# Substitutions in a minibinder for a Cys-tRNA deacylase

The target is the Cys-tRNA(Pro)/Cys-tRNA(Cys) deacylase from Anaerolineae.

Target sequence: MAKKLNSMRLLEQHQVPYEAITYGEPDAFHDAQEVADIIGVPVSMVYKTLVVMPADNGKPCLALIAADRSLDLKRLAAVMGVKKAAMASHKEAEQQTGLKVGGISALALTHKNWAVYLDQPAVEEEHILVSAGQRGIQLRVPTTALIQIVKAKVADISTE

Starting binder, the initial lead: RLDRAMPGLSPEERAYFERNRAFLDRQLELVRQGKVTFEFGNVPELAAAFAKLRKLVDEIEAAR

The two are predicted to dock like this:
Amino acid sequence: MAKKLNSMRLLEQHQVPYEAITYGEPDAFHDAQEVADIIGVPVSMVYKTLVVMPADNGKPCLALIAADRSLDLKRLAAVMGVKKAAMASHKEAEQQTGLKVGGISALALTHKNWAVYLDQPAVEEEHILVSAGQRGIQLRVPTTALIQIVKAKVADISTE
Amino acid sequence: RLDRAMPGLSPEERAYFERNRAFLDRQLELVRQGKVTFEFGNVPELAAAFAKLRKLVDEIEAAR
Repeated sequence: MAKKLNSMRLLEQHQVPYEAITYGEPDAFHDAQEVADIIGVPVSMVYKTLVVMPADNGKPCLALIAADRSLDLKRLAAVMGVKKAAMASHKEAEQQTGLKVGGISALALTHKNWAVYLDQPAVEEEHILVSAGQRGIQLRVPTTALIQIVKAKVADISTE
Repeated sequence: RLDRAMPGLSPEERAYFERNRAFLDRQLELVRQGKVTFEFGNVPELAAAFAKLRKLVDEIEAAR
């Protein structure tokens, strides 16, 4: 049995059904495309969680985009209402979240009260996969429930 | 494969498996190969049904 993580407890508190998939070696890093290959799902279904730093010293935010897409920082800055934003480095992301890269999850970060932006293509998926907040564990969650729980704002924030 | 192992599922459980057939078949195969661990969260009836399905598949494979 997978150990019950805070992300899983949050989903259960909201009475949301989900699937947990444990893969790979413990604590091993895999990028989101590798995760899609290992779990046998389309790359468009696996969502990576990127930590974004606004230039105005505001709180970080989270951007969720599919594994096969790249973050468009100009579009994201516009929807954030800031002049510029930058992706956190891996070290900054781990420092800000307390989570390891490859295990960063909006479902594990609700206590931070950071804005969450979900890329537009996700609304076409009944379910998407996101990290459980720990490397090696993906959660397959209903997209609408994820949006409601993390209070995601849906926006066009990526490029191919 | 999923169809043969679905006796005793409620209509709601069947509808879920049918909507998610390709995904669940793939996860069942990956679990059988020892490549992933797969669990349902917050749906104990589906978890129980999947565990029965996994046992049935193992028994069929062992009988070959």

All structures and binding effects here come from computer prediction, not laboratory measurement.

## 1. F40R/N42I

Imagine the current lead with F40R/N42I. How would its affinity compare?

Result: Lower predicted affinity. On the binder's strand, F40 packs against target E19, whereas arginine only grazes target Y18. In the following loop, isoleucine gives up N42's hydrogen bond to the target's V16 backbone and makes a backbone bond to target E12. Either substitution could be responsible.

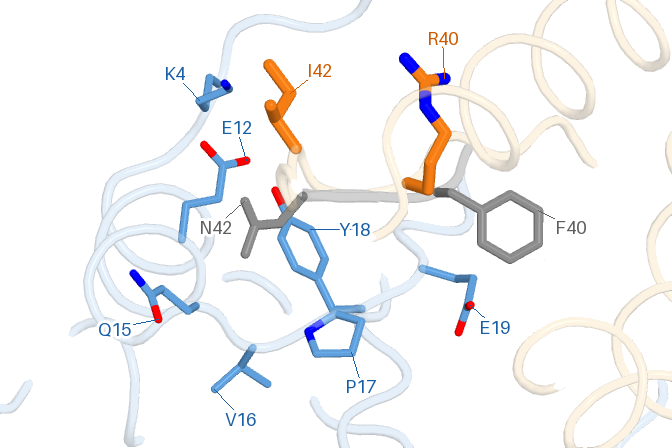
F40R/N42I near target E12, V16, Y18 and E19, with old side chains gray, new ones orange and target residues blue. Throughout, dashed lines are the polar contacts of just the one model drawn; a bond that most other predictions lack is treated as absent in the text.

## 2. F23Y/F38V/E39V

How would you describe the impact of F23Y/F38V/E39V on binding?

Result: Negative, the model suggests. In the binder's second helix, Y23 adds a hydrogen bond to target E19 but loses target I21. On the strand, the smaller V38 loses target E19, while V39 keeps its backbone pairing with target A20. Lost packing may outweigh the new bond.

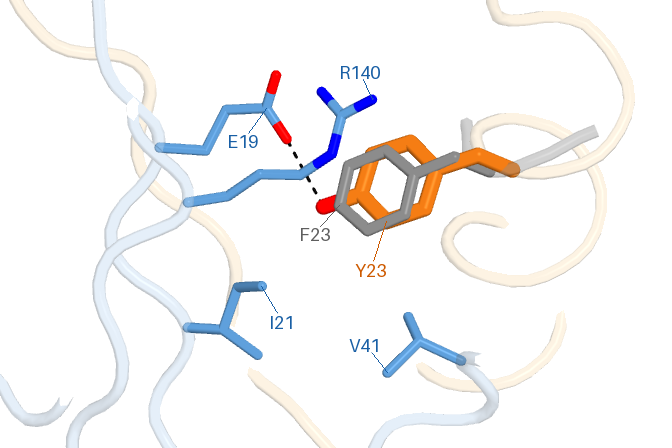
F23Y beside target E19, I21, V41 and R140.

## 3. Y16F/Q27K

Does Y16F/Q27K favour binding or disfavour it?

Result: It is predicted to disfavour it. Without its hydroxyl, binder residue 16 loses hydrogen bonds to target E19 and R140. K27 trades a bond to the target's I39 backbone for a salt bridge with E19. Binder R19 and N20 also lose their partners, suggesting that the helix's polar network unravels.

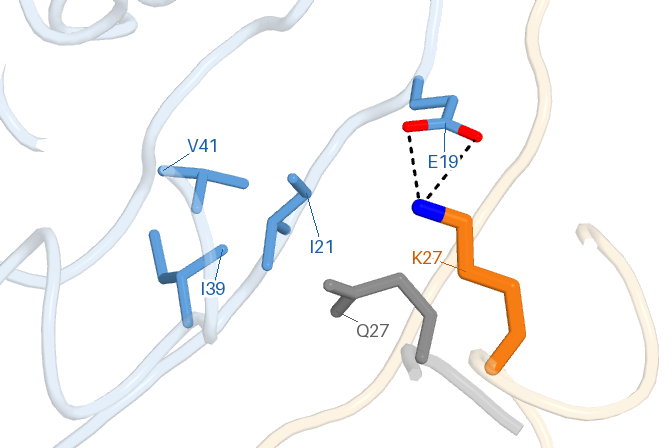
Q27K near target E19, I21 and I39.

## 4. V36Y/G41V

Rank V36Y/G41V against the current lead: which binds more strongly?

Result: The lead, by a wide predicted margin. Flanking the binder's strand, V36 packs against target I21 and G41 pairs with the backbone of target Y18. The variant cannot be placed reliably, so crowding by the larger side chains is only a guess.

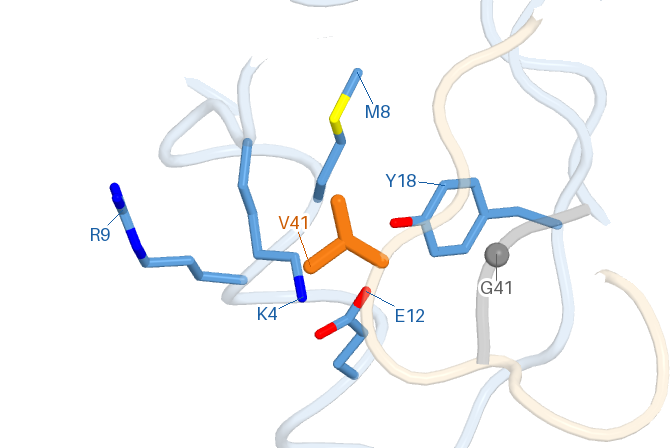
G41V, overlaid on the earlier design's pose, near target M8, E12 and Y18.

## 5. R26S/F38H

Does R26S/F38H increase binding, decrease it or leave it unchanged?

Result: A large predicted decrease. Serine seems too short to reach target G40 as binder R26 does. H38 still touches target I21 and hydrogen-bonds to E19, but puts a polar ring against a hydrophobic side chain. The two effects cannot be separated.

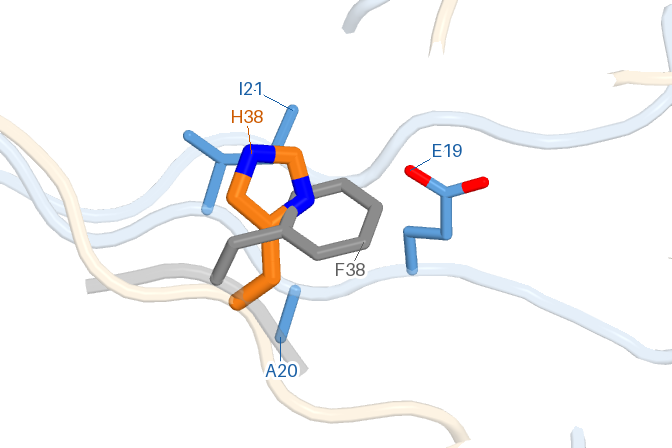
F38H beside target E19, A20 and I21.

## 6. V36S

Suppose V36S is the only change. What happens to affinity?

Result: Predicted affinity falls sharply. The binder's valine rests against target I21, while serine merely brushes target T22. Although binder T37 gains a backbone bond to T22, hydrophobic cover for I21 appears to matter more.

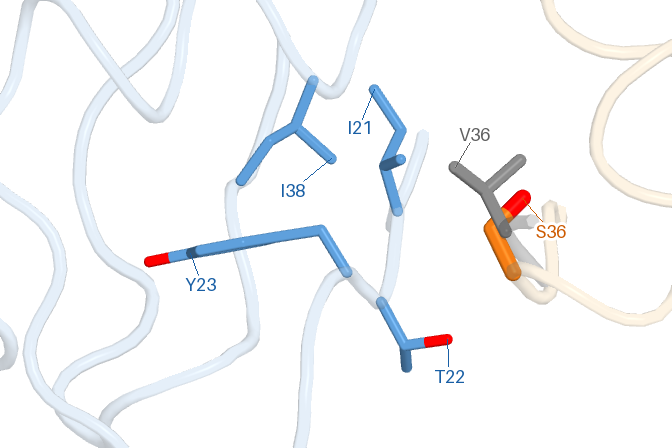
V36S near target I21 and T22.

## 7. N20F

What impact does N20F have on binding?

Result: A negative one, as modelled. The binder's helical N20 hydrogen-bonds to target R140. Phenylalanine cannot replace that bond and hardly contacts the arginine, which probably explains the loss.

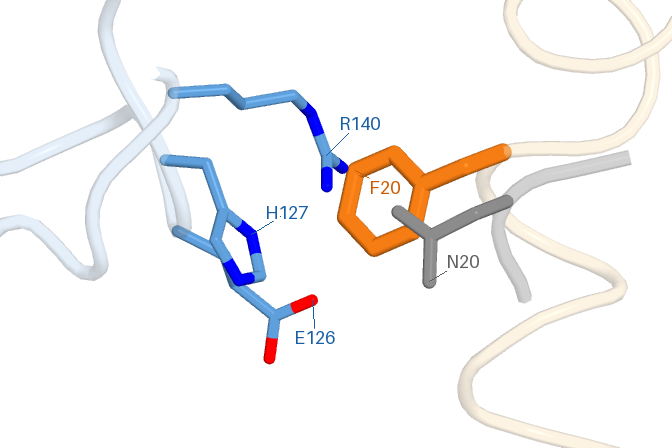
N20F near target E126, H127 and R140.

## 8. Q27R/F40H

Is binding favoured or disfavoured by Q27R/F40H?

Result: Strongly disfavoured, by prediction. The substitutions replace the binder glutamine that bonds to the target's I39 backbone and the phenylalanine lying against target E19. No dependable pose emerges, so contacts cannot show which matters more.

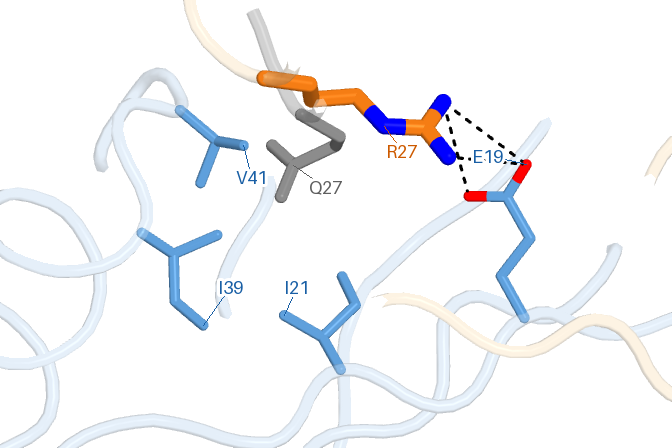
Q27R near target E19, I21, I39 and V41.

## 9. L46Y

Which binds more strongly, L46Y or the current lead?

Result: The variant is predicted to be far stronger and becomes the current lead. The binder's loop residue L46 has no lasting target contact, but tyrosine reaches target P17. Binder Y16 also gains P17, and F23 and L24 gain target E19, though N42 and V43 lose packing. Longer reach and a resettled interface may both help.

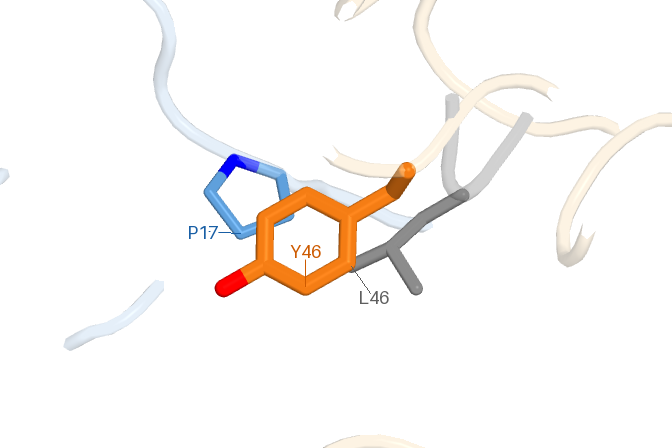
L46Y beside target P17, with the old binder overlaid on the new pose.

## 10. Y46R

Is binding increased, decreased or unchanged by Y46R?

Result: About unchanged in the prediction, so Y46 stays. Arginine only skims target P17 and E19, but binder V43 regains P17 and N42 packs against target E12 and Q15. These neighbours may compensate, and an aromatic ring seems optional here.

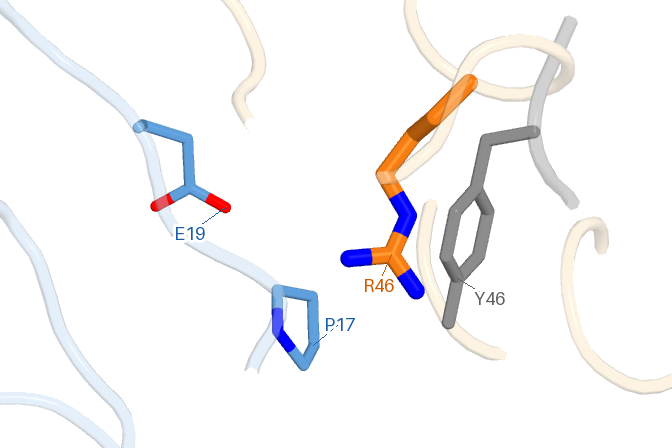
Y46R near target P17 and E19, with the old binder overlaid on the new pose.

## 11. F23E/T37V

Imagine the current lead with F23E/T37V. How would its affinity compare?

Result: Comparable predicted affinity, and the lead is kept. Of F23's target partners, E19, I21, V41 and R140, glutamate retains only R140. Binder V37 preserves the backbone pairing with target T22. New contacts, from binder N20 to target H127 and binder Q27 to target I21, may offset the loss.

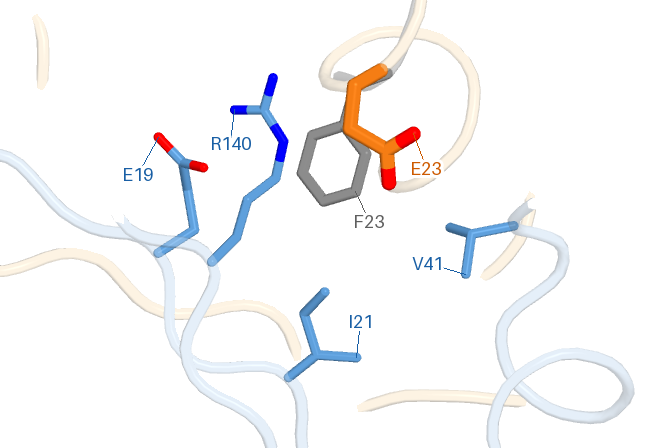
F23E beside target E19, I21, V41 and R140.

## 12. F23A/L30F

How would you describe the effect of F23A/L30F?

Result: Most likely negative, according to the model. Alanine vacates F23's packing site and scarcely reaches target R140. Further along the binder's helix, F30 keeps target I39 and adds G40, apparently too little to compensate.

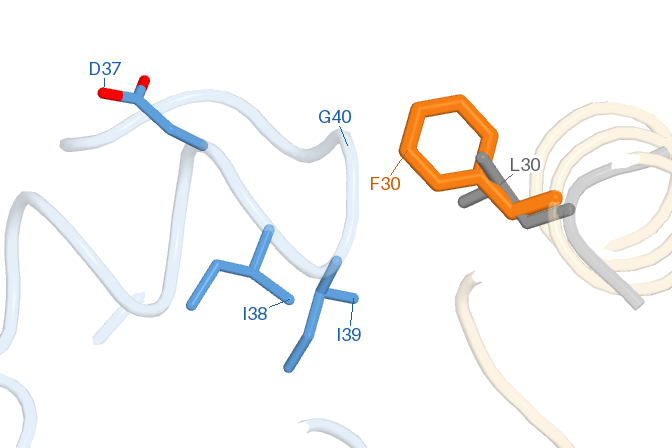
L30F beside target I39 and G40.

## 13. F23D

Does F23D favour binding or disfavour it?

Result: It disfavours predicted binding. Aspartate forms a salt bridge with target R140 but abandons E19, I21 and V41, and binder L24 loses target E19 too. The charge pair seems not to repay that packing. The earlier glutamate variant may benefit from its longer side chain or from T37V.

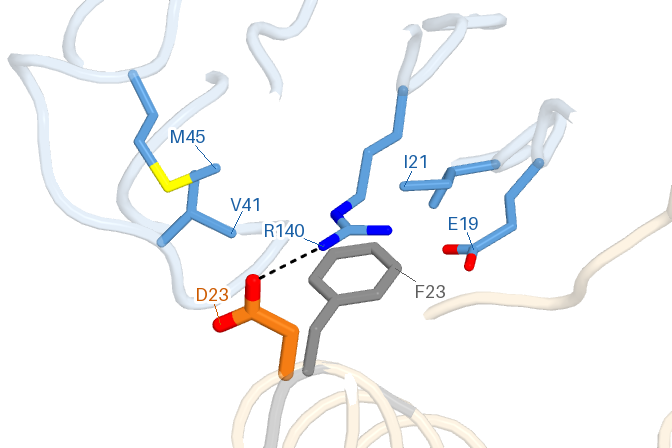
F23D beside target E19, I21, V41 and R140.

## 14. Y16F

How does Y16F alone rank against the current lead?

Result: The lead is expected to bind more strongly. Binder Y16 packs against target P17 and hydrogen-bonds to E19, whereas phenylalanine makes only glancing contacts. Binder F23 and L24 lose target E19 as well, suggesting that the hydroxyl helps position the helix.

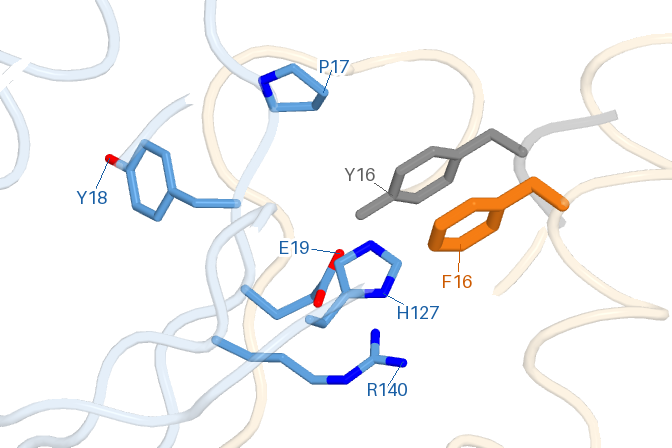
Y16F near target P17, E19, H127 and R140.

## 15. F23T/R26K/F38Y

Classify the effect of F23T/R26K/F38Y: increased, decreased or unchanged binding?

Result: Greatly decreased, as computed. Binder K26 and Y38 preserve their predecessors' contacts with target G40 and I21, respectively. T23, however, keeps only target R140, and binder Q27 loses its bond to target I39. The helix may sit less securely, though no single substitution can be blamed.

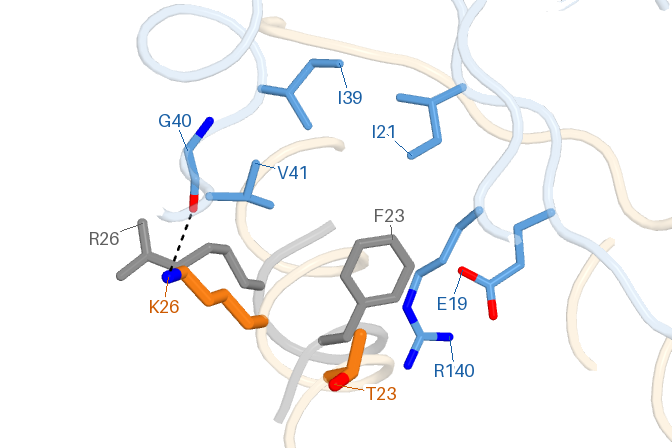
F23T/R26K near target I21, G40, V41 and R140.

## 16. F38L/F50Y

Picture the current lead with F38L/F50Y. How does affinity change?

Result: Predicted affinity rises, and both substitutions are carried forward. Binder L38 maintains the packing against target I21. In the third helix, Y50 keeps F50's contact with target P17 and adds hydrogen bonds to E19 and the Y18 backbone. The hydroxyl is a plausible cause, but it is not tested alone.

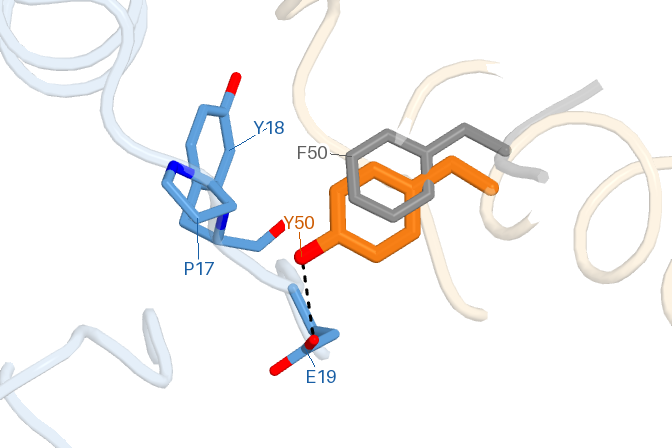
F50Y beside target P17, Y18 and E19.

## 17. A5L/E12I/N42D

What is the impact of A5L/E12I/N42D in the binder?

Result: Positive, the prediction indicates, and this variant becomes the current lead. Binder positions 5 and 12 make no stable target contact before or after. D42 keeps a backbone bond to target E12 but brings a like charge near it. Binder Y16 gains packing against target E19, while Y50 loses its bond to E19. The contacts do not explain the improvement.

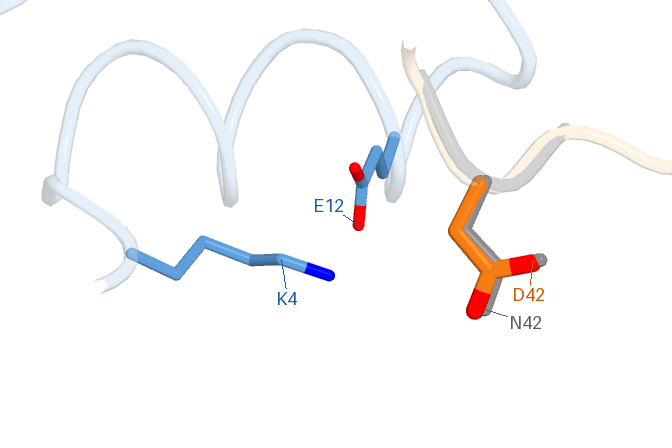
N42D near target K4 and E12.

## 18. Q27Y/Y50K

Would Q27Y/Y50K favour or disfavour binding?

Result: The model says disfavour. Binder Y27 packs against target I21, I39 and V41 but loses the I39 backbone bond and seems to displace binder F23 and L30 from V41 and I39. K50 gives up target P17 and Y18 altogether. Either loss could outweigh the new packing.

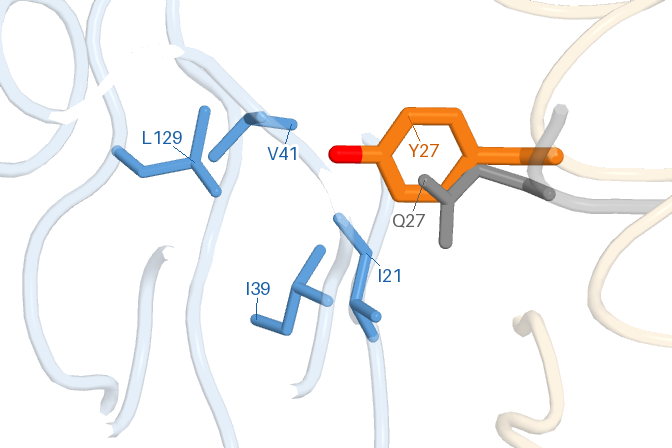
Q27Y beside target I21, I39 and V41.

## What does this target want from a binder?

The best design is variant 17, which carries A5L/E12I/F38L/N42D/L46Y/F50Y and is predicted to bind far better than the start.

Final sequence: RLDRLMPGLSPIERAYFERNRAFLDRQLELVRQGKVTLEFGDVPEYAAAYAKLRKLVDEIEAAR

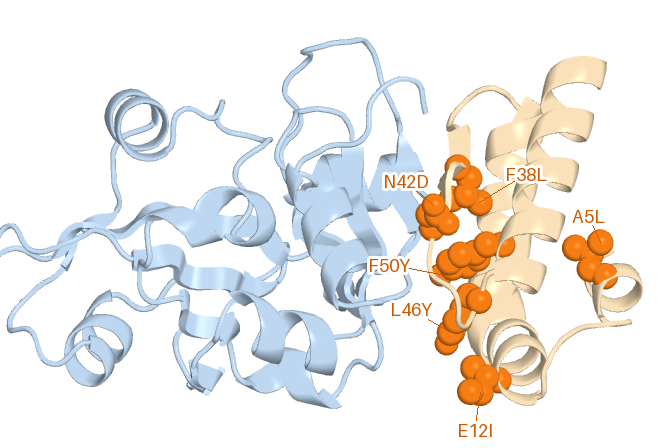
The final complex, with the target pale blue, the binder pale orange and side chains that differ from the start as orange spheres.

The predictions favour a binder that pairs its backbone at T37, E39 and G41 with target T22, A20 and Y18. Hydrophobic side chains surround this pairing: binder V36 and F23 cover target I21, L30 meets I39, and F40 lies against E19. Binder V43, Y46 and Y50 gather around target P17, with L46Y giving the clearest single gain, although arginine does about as well there.

The favoured polar contacts run from the binder's Y16 hydroxyl to target E19, binder N20 to target R140, and binder Q27 and Y50 to the target backbone at I39 and Y18. Binder R19 also forms a salt bridge with target E126.

The clearest substitutions to avoid are V36S, N20F, Y16F and F23D. Replacing binder Q27, F40 or G41 also looks risky, though these are changed only in combinations. In these models, a new salt bridge or hydrogen bond often fails to repay the contacts it replaces.